# An antibody against a nonpolar patch bordered by charges on signal recognition particle 19 kDa protein

Covering a nonpolar patch is harder when charged groups surround it, because each charge stripped of water needs a new partner. This is the problem for an antibody Fv against the signal recognition particle 19 kDa protein of a Thermoplasmatota archaeon, where leucine and isoleucines lie among acids and lysines. All structures here are computed, and every verdict on binding is a prediction from the modelled interface, not a measurement.

Target sequence: MVRKERKTWIIYPEYFDKSKSRSEGRRVPTELSVSSPKLKEIGAILDSLDIPNRLEKYQHHPASWYEGNGRVFIPKQKGSKQEILKIIAEKLKERKKEQ

Starting antibody: VH: EVQLQQSGAELVKPGASVKLSCTASGFKVYENAIHWVKQRPEQGLEWIGRIILFLRDTKYDPKFQGKATITADTSSNTAYLQLSSLTSEDTAVYYCARYRDFDYWGQGTTLTVSS VL: DIVLTQSQKFMSTSVGDRVSVTCKASQNVGSRLAWYQQKPGQSPKALIYSASTRWSGVPDRFTGSGSGTDFTLTISNVQSEDLAEYFCQQHYSKPFTFGGGTKLEIK

The two are predicted to dock like this:
Amino acid sequence: MVRKERKTWIIYPEYFDKSKSRSEGRRVPTELSVSSPKLKEIGAILDSLDIPNRLEKYQHHPASWYEGNGRVFIPKQKGSKQEILKIIAEKLKERKKEQ
Amino acid sequence: EVQLQQSGAELVKPGASVKLSCTASGFKVYENAIHWVKQRPEQGLEWIGRIILFLRDTKYDPKFQGKATITADTSSNTAYLQLSSLTSEDTAVYYCARYRDFDYWGQGTTLTVSS
Amino acid sequence: DIVLTQSQKFMSTSVGDRVSVTCKASQNVGSRLAWYQQKPGQSPKALIYSASTRWSGVPDRFTGSGSGTDFTLTISNVQSEDLAEYFCQQHYSKPFTFGGGTKLEIK
């Protein structure tokens, strides 16, 4: 192999945040978005789908954690990334309704 | 309101195949992991495998590779477990369940393999 | 495969008592261990996930504890409706596996 190919996808909580514009990082339609999506919630959804995931927090102080929001790494899946993002979004909405 | 409704009891002969069904209501099978579990009194609970349709991903316990085939159909919102080359060892109650932690279980399907 | 051992296959207790069901994993599973209750003639019902977190609707007399290889389900103030078999289950690695079960009898 000449080059190692990318084998992971990165997912940010901002992808699902109703308060964000697409230029600010939102990647799903507003009607699928939620208020204040949390990294831990995204991790729990991935766990329920048997998708290996690694959560990465960016910072070590509270203000930075709050603003940074972190990210999650998953192995590249067979489906499209956009389809997976929409399914995560729908499950985030389901969890908010149940709370 | 979430429910998994399984097909009825089956009495089948050795060597045959059977296809058990598990129909979901209150959620979409396409977007969820559906698991199958076998239960026998002396052997306890055994995980067979699971399907995640939107990922086109199916996983099995190696012990059930070749014995079990898990499929699902989005239009009927139903998951299936097919068991082939049936023997008396396949006599059991079979459950379907949602999510990895099995937060919702079907009522079970009793399969009896007898001549 | 990760083997889960529930060394007590049968336990007898009385209403109001406190009982502990143990589960030992053959290797470290972190906190990826669940507990299930199965009453006679019924399908299993989830009690605990992530070793110590109760599912919604589960009475707080059910407490999960432990991590790594040694886990305990504790039932305080046992009630007559707690007559059931209790199973641990790991979801740390595939194949997912279950303990052999512990049957709780209420005098």

Numbering is sequential along each chain. Each variant is built on and compared with the parent, the best design so far.

## Heavy-chain glutamate 31 to valine and arginine 56 to serine

Heavy-chain Glu31 rests on target Ile87, near the like charge of Glu90, while Arg56 grazes target Lys78 and Gly79. The modelled interaction gets much weaker, and no reliable pose emerges. Removing a repulsion is apparently not enough, though the cause of the loss is unclear.

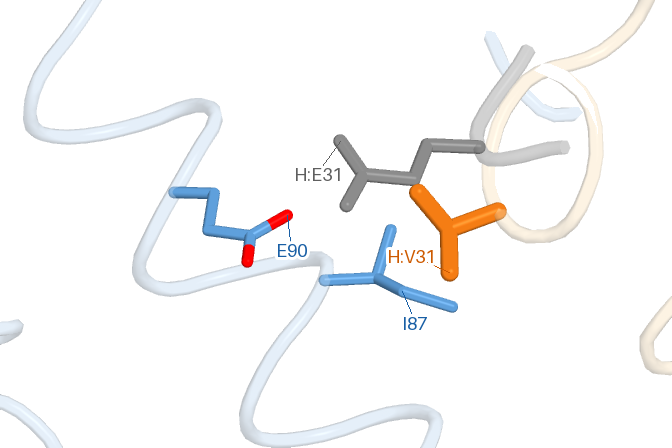
Heavy-chain glutamate 31 to valine beside target Ile87 and Glu90, with the old side chain gray, the new one orange and target residues blue. Here and below, any dashes link polar atoms that lie close in one sampled model; the text goes by what most predictions agree on, which may be fewer bonds.

## Heavy-chain tyrosine 30 to asparagine and phenylalanine 54 to tryptophan

Heavy-chain Tyr30 lies against target Glu83 and hydrogen-bonds to it. Phe54 covers target Leu49, Ile84 and Ile87. The pair is computed to be strongly unfavorable, with no dependable placement. Asparagine may be too short and tryptophan too bulky.

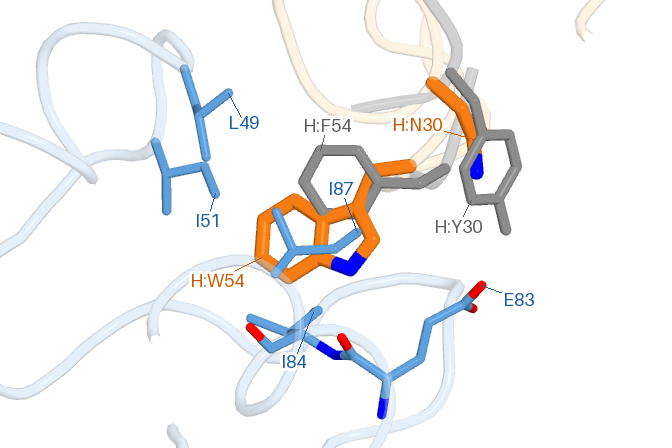
Heavy-chain Trp54 and Asn30 laid onto the parent's pose, with target Leu49, Glu83, Ile84 and Ile87.

## Heavy-chain asparagine 32 to glutamine and leucine 55 to valine

Heavy-chain Asn32 hydrogen-bonds to target Lys91, and Leu55 touches target Ile51, Gln77 and Ile84. Though both replacements are conservative, the modelled interaction weakens greatly. Gln32 keeps the hydrogen bond, but Val55 reaches only Gln77, suggesting that leucine's length matters for covering the isoleucines.

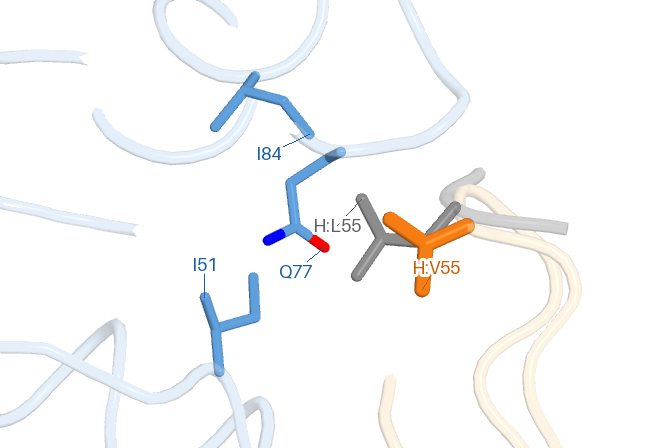
Heavy-chain leucine 55 to valine, with target Ile51, Gln77 and Ile84.

## Heavy-chain arginine 50 to proline and leucine 55 to valine

Heavy-chain Arg50 packs against target Asp50 in a salt bridge, while Leu55 spans target Ile51, Gln77 and Ile84. This variant is computed to be highly unfavorable, and its pose is uncertain. Proline removes the charge and may distort the strand, probably compounding valine's short reach.

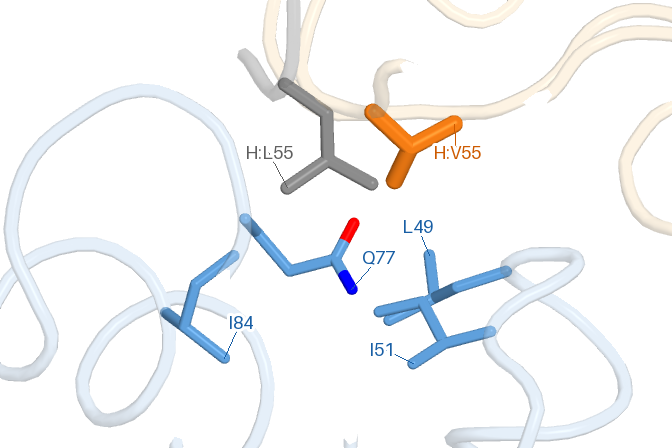
Heavy-chain leucine 55 to valine, with target Leu49, Ile51, Gln77 and Ile84.

## Heavy-chain isoleucine 52 to aspartate and phenylalanine 54 to proline

Heavy-chain Ile52 and Phe54 both touch target Leu49, and the ring also meets Ile84 and Ile87. The modelled interaction becomes far weaker, without a trustworthy pose. Plausibly, proline uncovers the nonpolar patch while aspartate brings a like charge toward target Asp50.

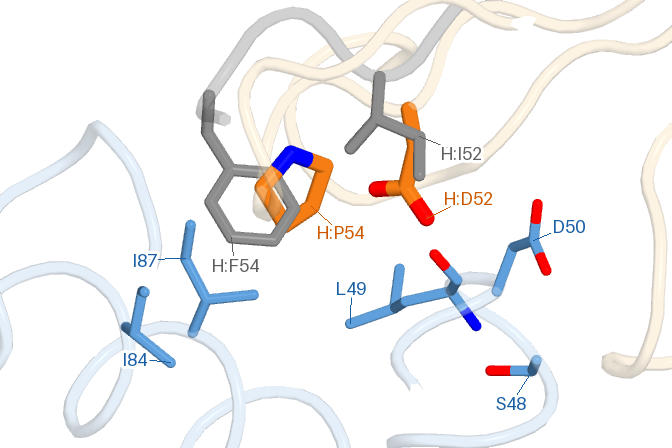
Heavy-chain Pro54 and Asp52 laid onto the parent's pose, with target Leu49, Asp50, Ile84 and Ile87.

## Heavy-chain phenylalanine 54 to arginine and light-chain arginine 32 to lysine

Heavy-chain Phe54 occupies the nonpolar patch, and light-chain Arg32 forms a salt bridge with target Asp47. The replacements are computed to be very unfavorable, leaving the pose unresolved. Burying arginine among hydrocarbon side chains seems the likelier cost, since lysine preserves the light-chain charge.

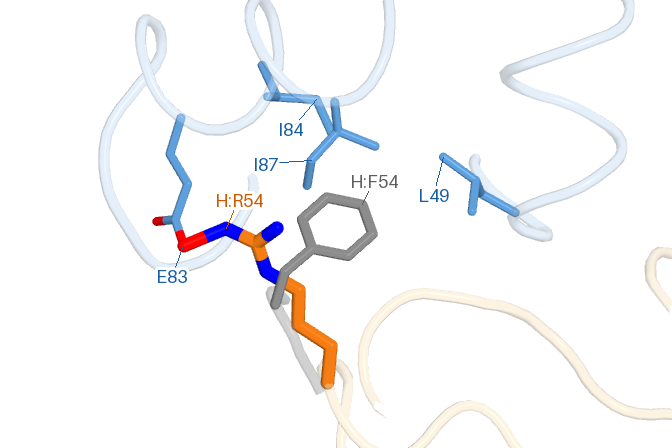
Heavy-chain phenylalanine 54 to arginine, with target Leu49, Glu83, Ile84 and Ile87.

## Heavy-chain glutamate 31 to lysine and alanine 33 to proline

Heavy-chain Glu31 touches target Ile87 near Glu90, and Ala33 brushes target Ser48 and Leu49. The modelled interaction gets stronger, and this variant becomes the parent. Lys31 retains the Ile87 contact and forms a salt bridge with Glu90, while Pro33 packs against Leu49. Turning repulsion into attraction and adding nonpolar contact may both help, even though heavy-chain Arg100 loses its salt bridge to target Asp47.

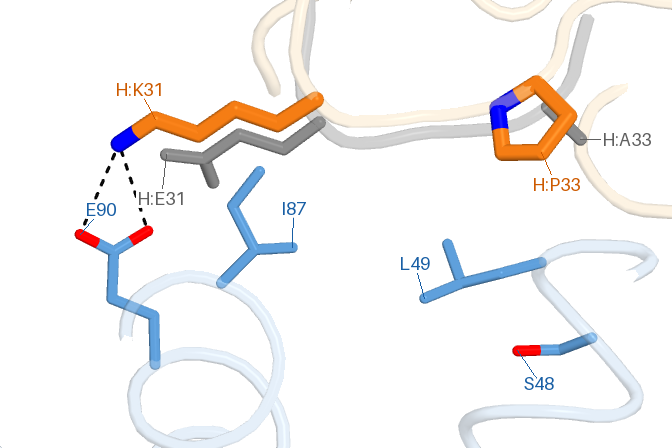
Heavy-chain Lys31 and Pro33 replacing glutamate and alanine, with target Ser48, Leu49, Ile87 and Glu90.

## Heavy-chain tyrosine 30 to glutamine and proline 33 to isoleucine

Heavy-chain Tyr30 holds target Glu83, and Pro33 meets target Leu49. Here the modelled interaction weakens. Ile33 still touches Leu49, but Gln30 finds no steady partner and heavy-chain Lys31 leaves target Ile87. The tyrosine may therefore help seat the whole loop.

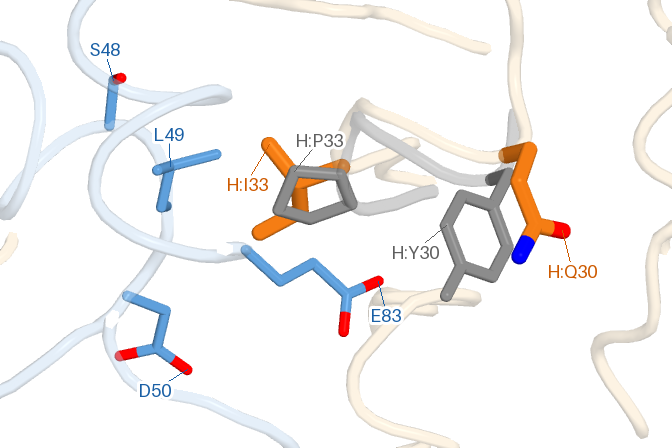
Heavy-chain Ile33 and Gln30 replacing proline and tyrosine, with target Ser48, Leu49, Asp50 and Glu83.

## Heavy-chain isoleucine 52 to threonine and arginine 56 to proline

In this parent, heavy-chain Ile52 only skims target Leu49 and Asp50, as Arg56 does Lys78 and Gly79. The modelled interaction is essentially unchanged, so the parent stays. Both new residues remain marginal, although heavy-chain Leu55 gains a backbone hydrogen bond to target Gly79. Neither original side chain appears essential.

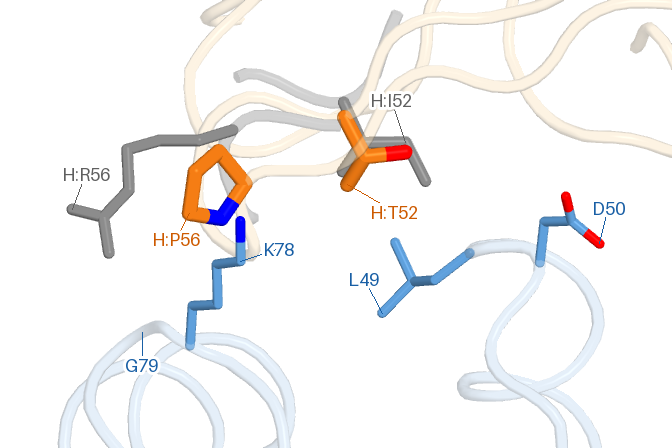
Heavy-chain Pro56 and Thr52 replacing arginine and isoleucine, with target Leu49, Asp50, Lys78 and Gly79.

## Heavy-chain phenylalanine 54 to glutamine and tyrosine 99 to phenylalanine

Heavy-chain Phe54 covers the nonpolar patch, while Tyr99 touches target Ser48 and Lys91, hydrogen-bonding to the latter. The combination is computed to be unfavorable. Gln54 keeps only target Ile87, Phe99 makes no lasting contact, and heavy-chain Tyr30 releases target Glu83. A polar amide is probably a poor substitute for the ring at 54.

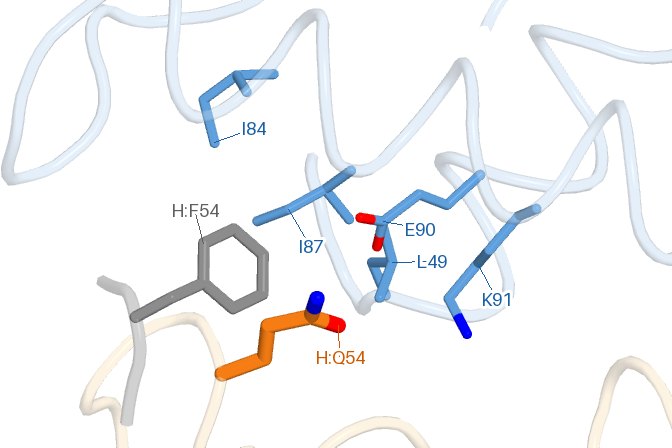
Heavy-chain phenylalanine 54 to glutamine, with target Leu49, Ile84, Ile87, Glu90 and Lys91.

## Heavy-chain proline 33 to serine and arginine 50 to phenylalanine

Heavy-chain Pro33 sits on target Leu49, and Arg50 pairs with target Asp50. A much weaker modelled interaction results. Ser33 hydrogen-bonds to the backbone of target Ser48, and Phe50 lies against Asp50 without balancing its charge. That unbalanced charge, along with lost packing on target Ile84 and Ile87, likely outweighs the new bond.

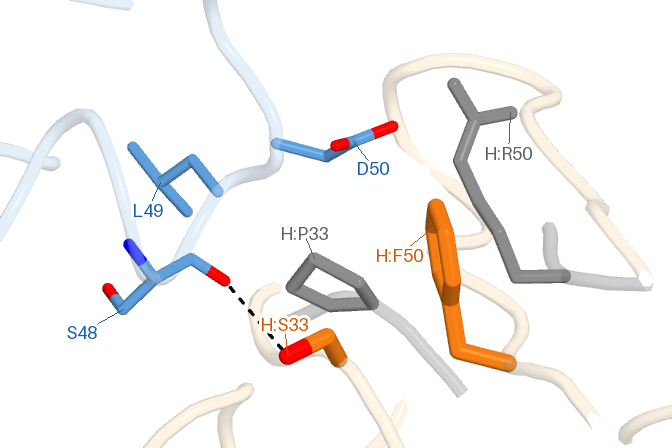
Heavy-chain Ser33 and Phe50 replacing proline and arginine, with target Ser48, Leu49 and Asp50.

## Heavy-chain isoleucine 52 to tryptophan and tyrosine 99 to phenylalanine

Heavy-chain Ile52 lies at the edge of target Leu49 and Asp50, and Tyr99 engages target Ser48 and Lys91. The modelled interaction gets weaker. Trp52 reaches target Leu49 and Ile51, but heavy-chain Phe54 loses Leu49, Tyr30 loses target Glu83, and Phe99 only grazes Ser48. The large indole seems to displace existing contacts.

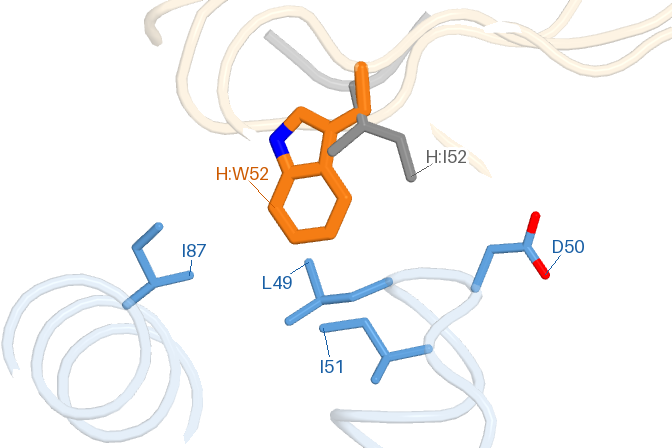
Heavy-chain isoleucine 52 to tryptophan, with target Leu49, Asp50, Ile51 and Ile87.

## Heavy-chain tyrosine 30 to asparagine and asparagine 32 to tryptophan

Heavy-chain Tyr30 and Asn32 hydrogen-bond to target Glu83 and Lys91, respectively. Replacing both is computed to be strongly unfavorable. Asn30 has no stable contact, Trp32 merely leans on Lys91, and the antibody shifts, losing packing on target Gln77, Ile84 and Ile87. These hydrogen bonds may help keep it aligned along the helix.

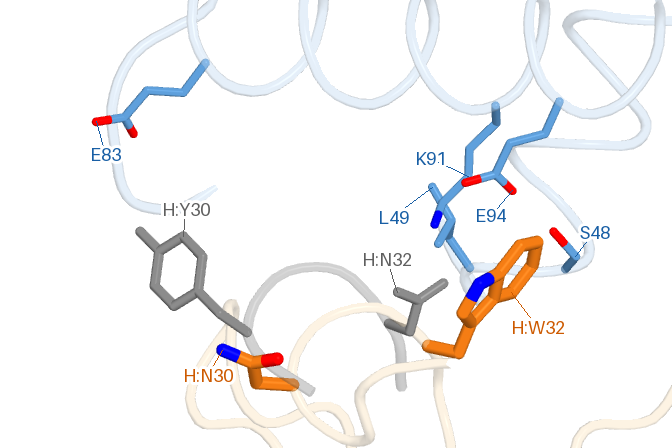
Heavy-chain Trp32 and Asn30 replacing asparagine and tyrosine, with target Ser48, Leu49, Glu83, Lys91 and Glu94.

## Heavy-chain phenylalanine 54 to tyrosine and arginine 100 to histidine

Heavy-chain Phe54 lies on the nonpolar patch, while Arg100 touches target Asp47 and Ser48 and forms a salt bridge with Asp50. The modelled interaction weakens sharply. Tyr54 preserves the ring's contacts, but His100 hardly meets the target, and heavy-chain Leu55 leaves target Ile51 and Ile84. Losing arginine's reach and charge is a likely cause, though the added hydroxyl may contribute.

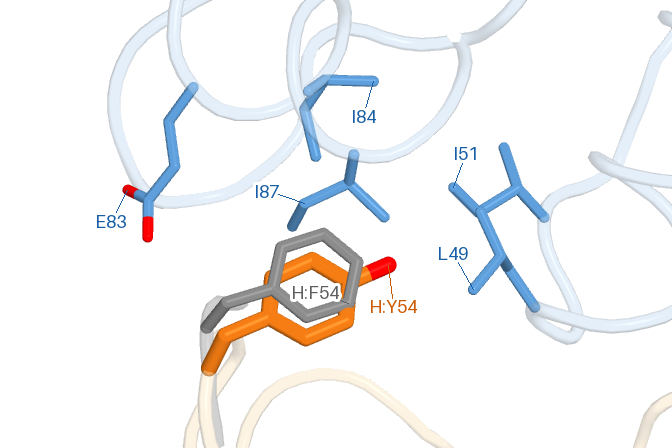
Heavy-chain phenylalanine 54 to tyrosine, with target Leu49, Ile51, Glu83, Ile84 and Ile87.

## Heavy-chain isoleucine 52 to histidine and phenylalanine 54 to methionine

Heavy-chain Ile52 brushes target Leu49 and Asp50, beside the Phe54 contacts with Leu49, Ile84 and Ile87. This pair is computed to be highly unfavorable. His52 hydrogen-bonds to the Leu49 backbone, but Met54 retains only Ile87, and heavy-chain Tyr30 parts from target Glu83. The patch seems to need shape as well as nonpolar character.

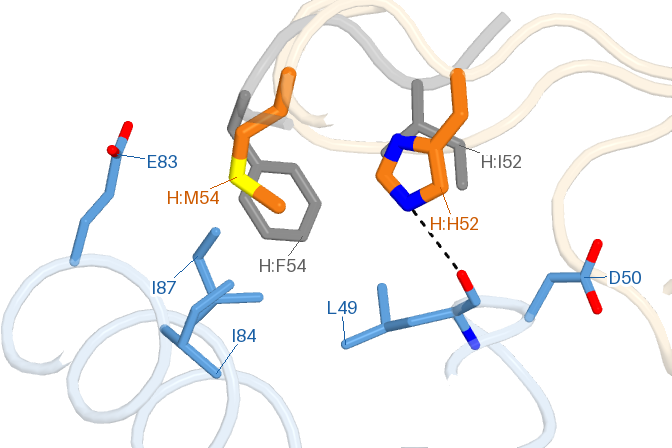
Heavy-chain Met54 and His52 replacing phenylalanine and isoleucine, with target Leu49, Asp50, Glu83, Ile84 and Ile87.

## Heavy-chain tyrosine 99 to asparagine and light-chain lysine 94 to histidine

Heavy-chain Tyr99 touches target Ser48 and hydrogen-bonds to Lys91, while light-chain Lys94 forms a salt bridge with target Asp50. The modelled interaction grows stronger, and both replacements are kept. Asn99 contacts only Ser48, and His94 hydrogen-bonds to Asp50. These contacts do not readily explain the gain. With heavy-chain Arg50 and Arg100 already at Asp50, histidine perhaps eases a crowding of positive charge.

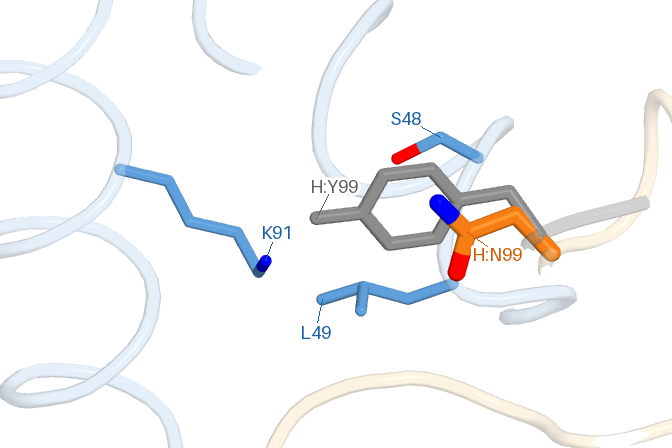
Heavy-chain tyrosine 99 to asparagine, with target Ser48, Leu49 and Lys91.

## The resulting design and what the site asks for

The best design carries heavy-chain Lys31, Pro33 and Asn99 and light-chain His94. Its interface is confidently predicted, and its modelled interaction is much stronger than the starting antibody's.

Final antibody: VH: EVQLQQSGAELVKPGASVKLSCTASGFKVYKNPIHWVKQRPEQGLEWIGRIILFLRDTKYDPKFQGKATITADTSSNTAYLQLSSLTSEDTAVYYCARNRDFDYWGQGTTLTVSS VL: DIVLTQSQKFMSTSVGDRVSVTCKASQNVGSRLAWYQQKPGQSPKALIYSASTRWSGVPDRFTGSGSGTDFTLTISNVQSEDLAEYFCQQHYSHPFTFGGGTKLEIK

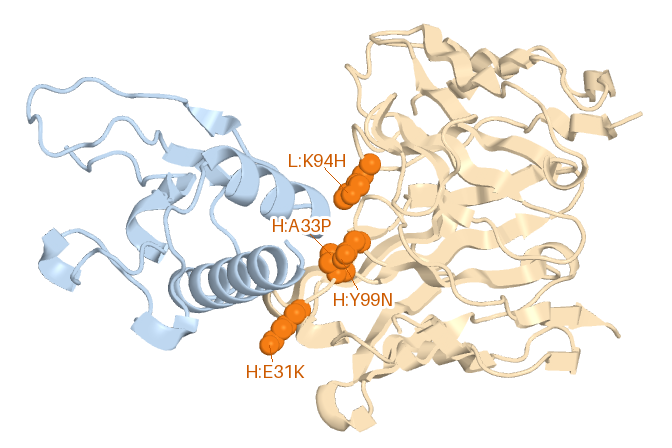
The final complex, with the target pale blue, the antibody pale orange and side chains that differ from the start as orange spheres.

Because replacements came in pairs, individual roles remain inferences. The predictions favor a closely fitted nonpolar center: heavy-chain Phe54 over target Leu49, Ile84 and Ile87, Leu55 reaching Ile51 and Ile84, and Pro33 against Leu49. Along the target helix, they favor heavy-chain Tyr30 at Glu83, a long cation at position 31 facing Glu90, and Asn32 at Lys91.

At the acidic edge, the favored arrangement has heavy-chain Arg50 and Arg100 plus light-chain His94 around target Asp50, with light-chain Arg32 at Asp47. Heavy-chain 99 can be small and polar, and positions 52 and 56 allow some variation. The predictions argue against shortening heavy-chain 30 or 55, replacing Phe54, adding bulk at 32 or 52, or removing the arginines that meet Asp50.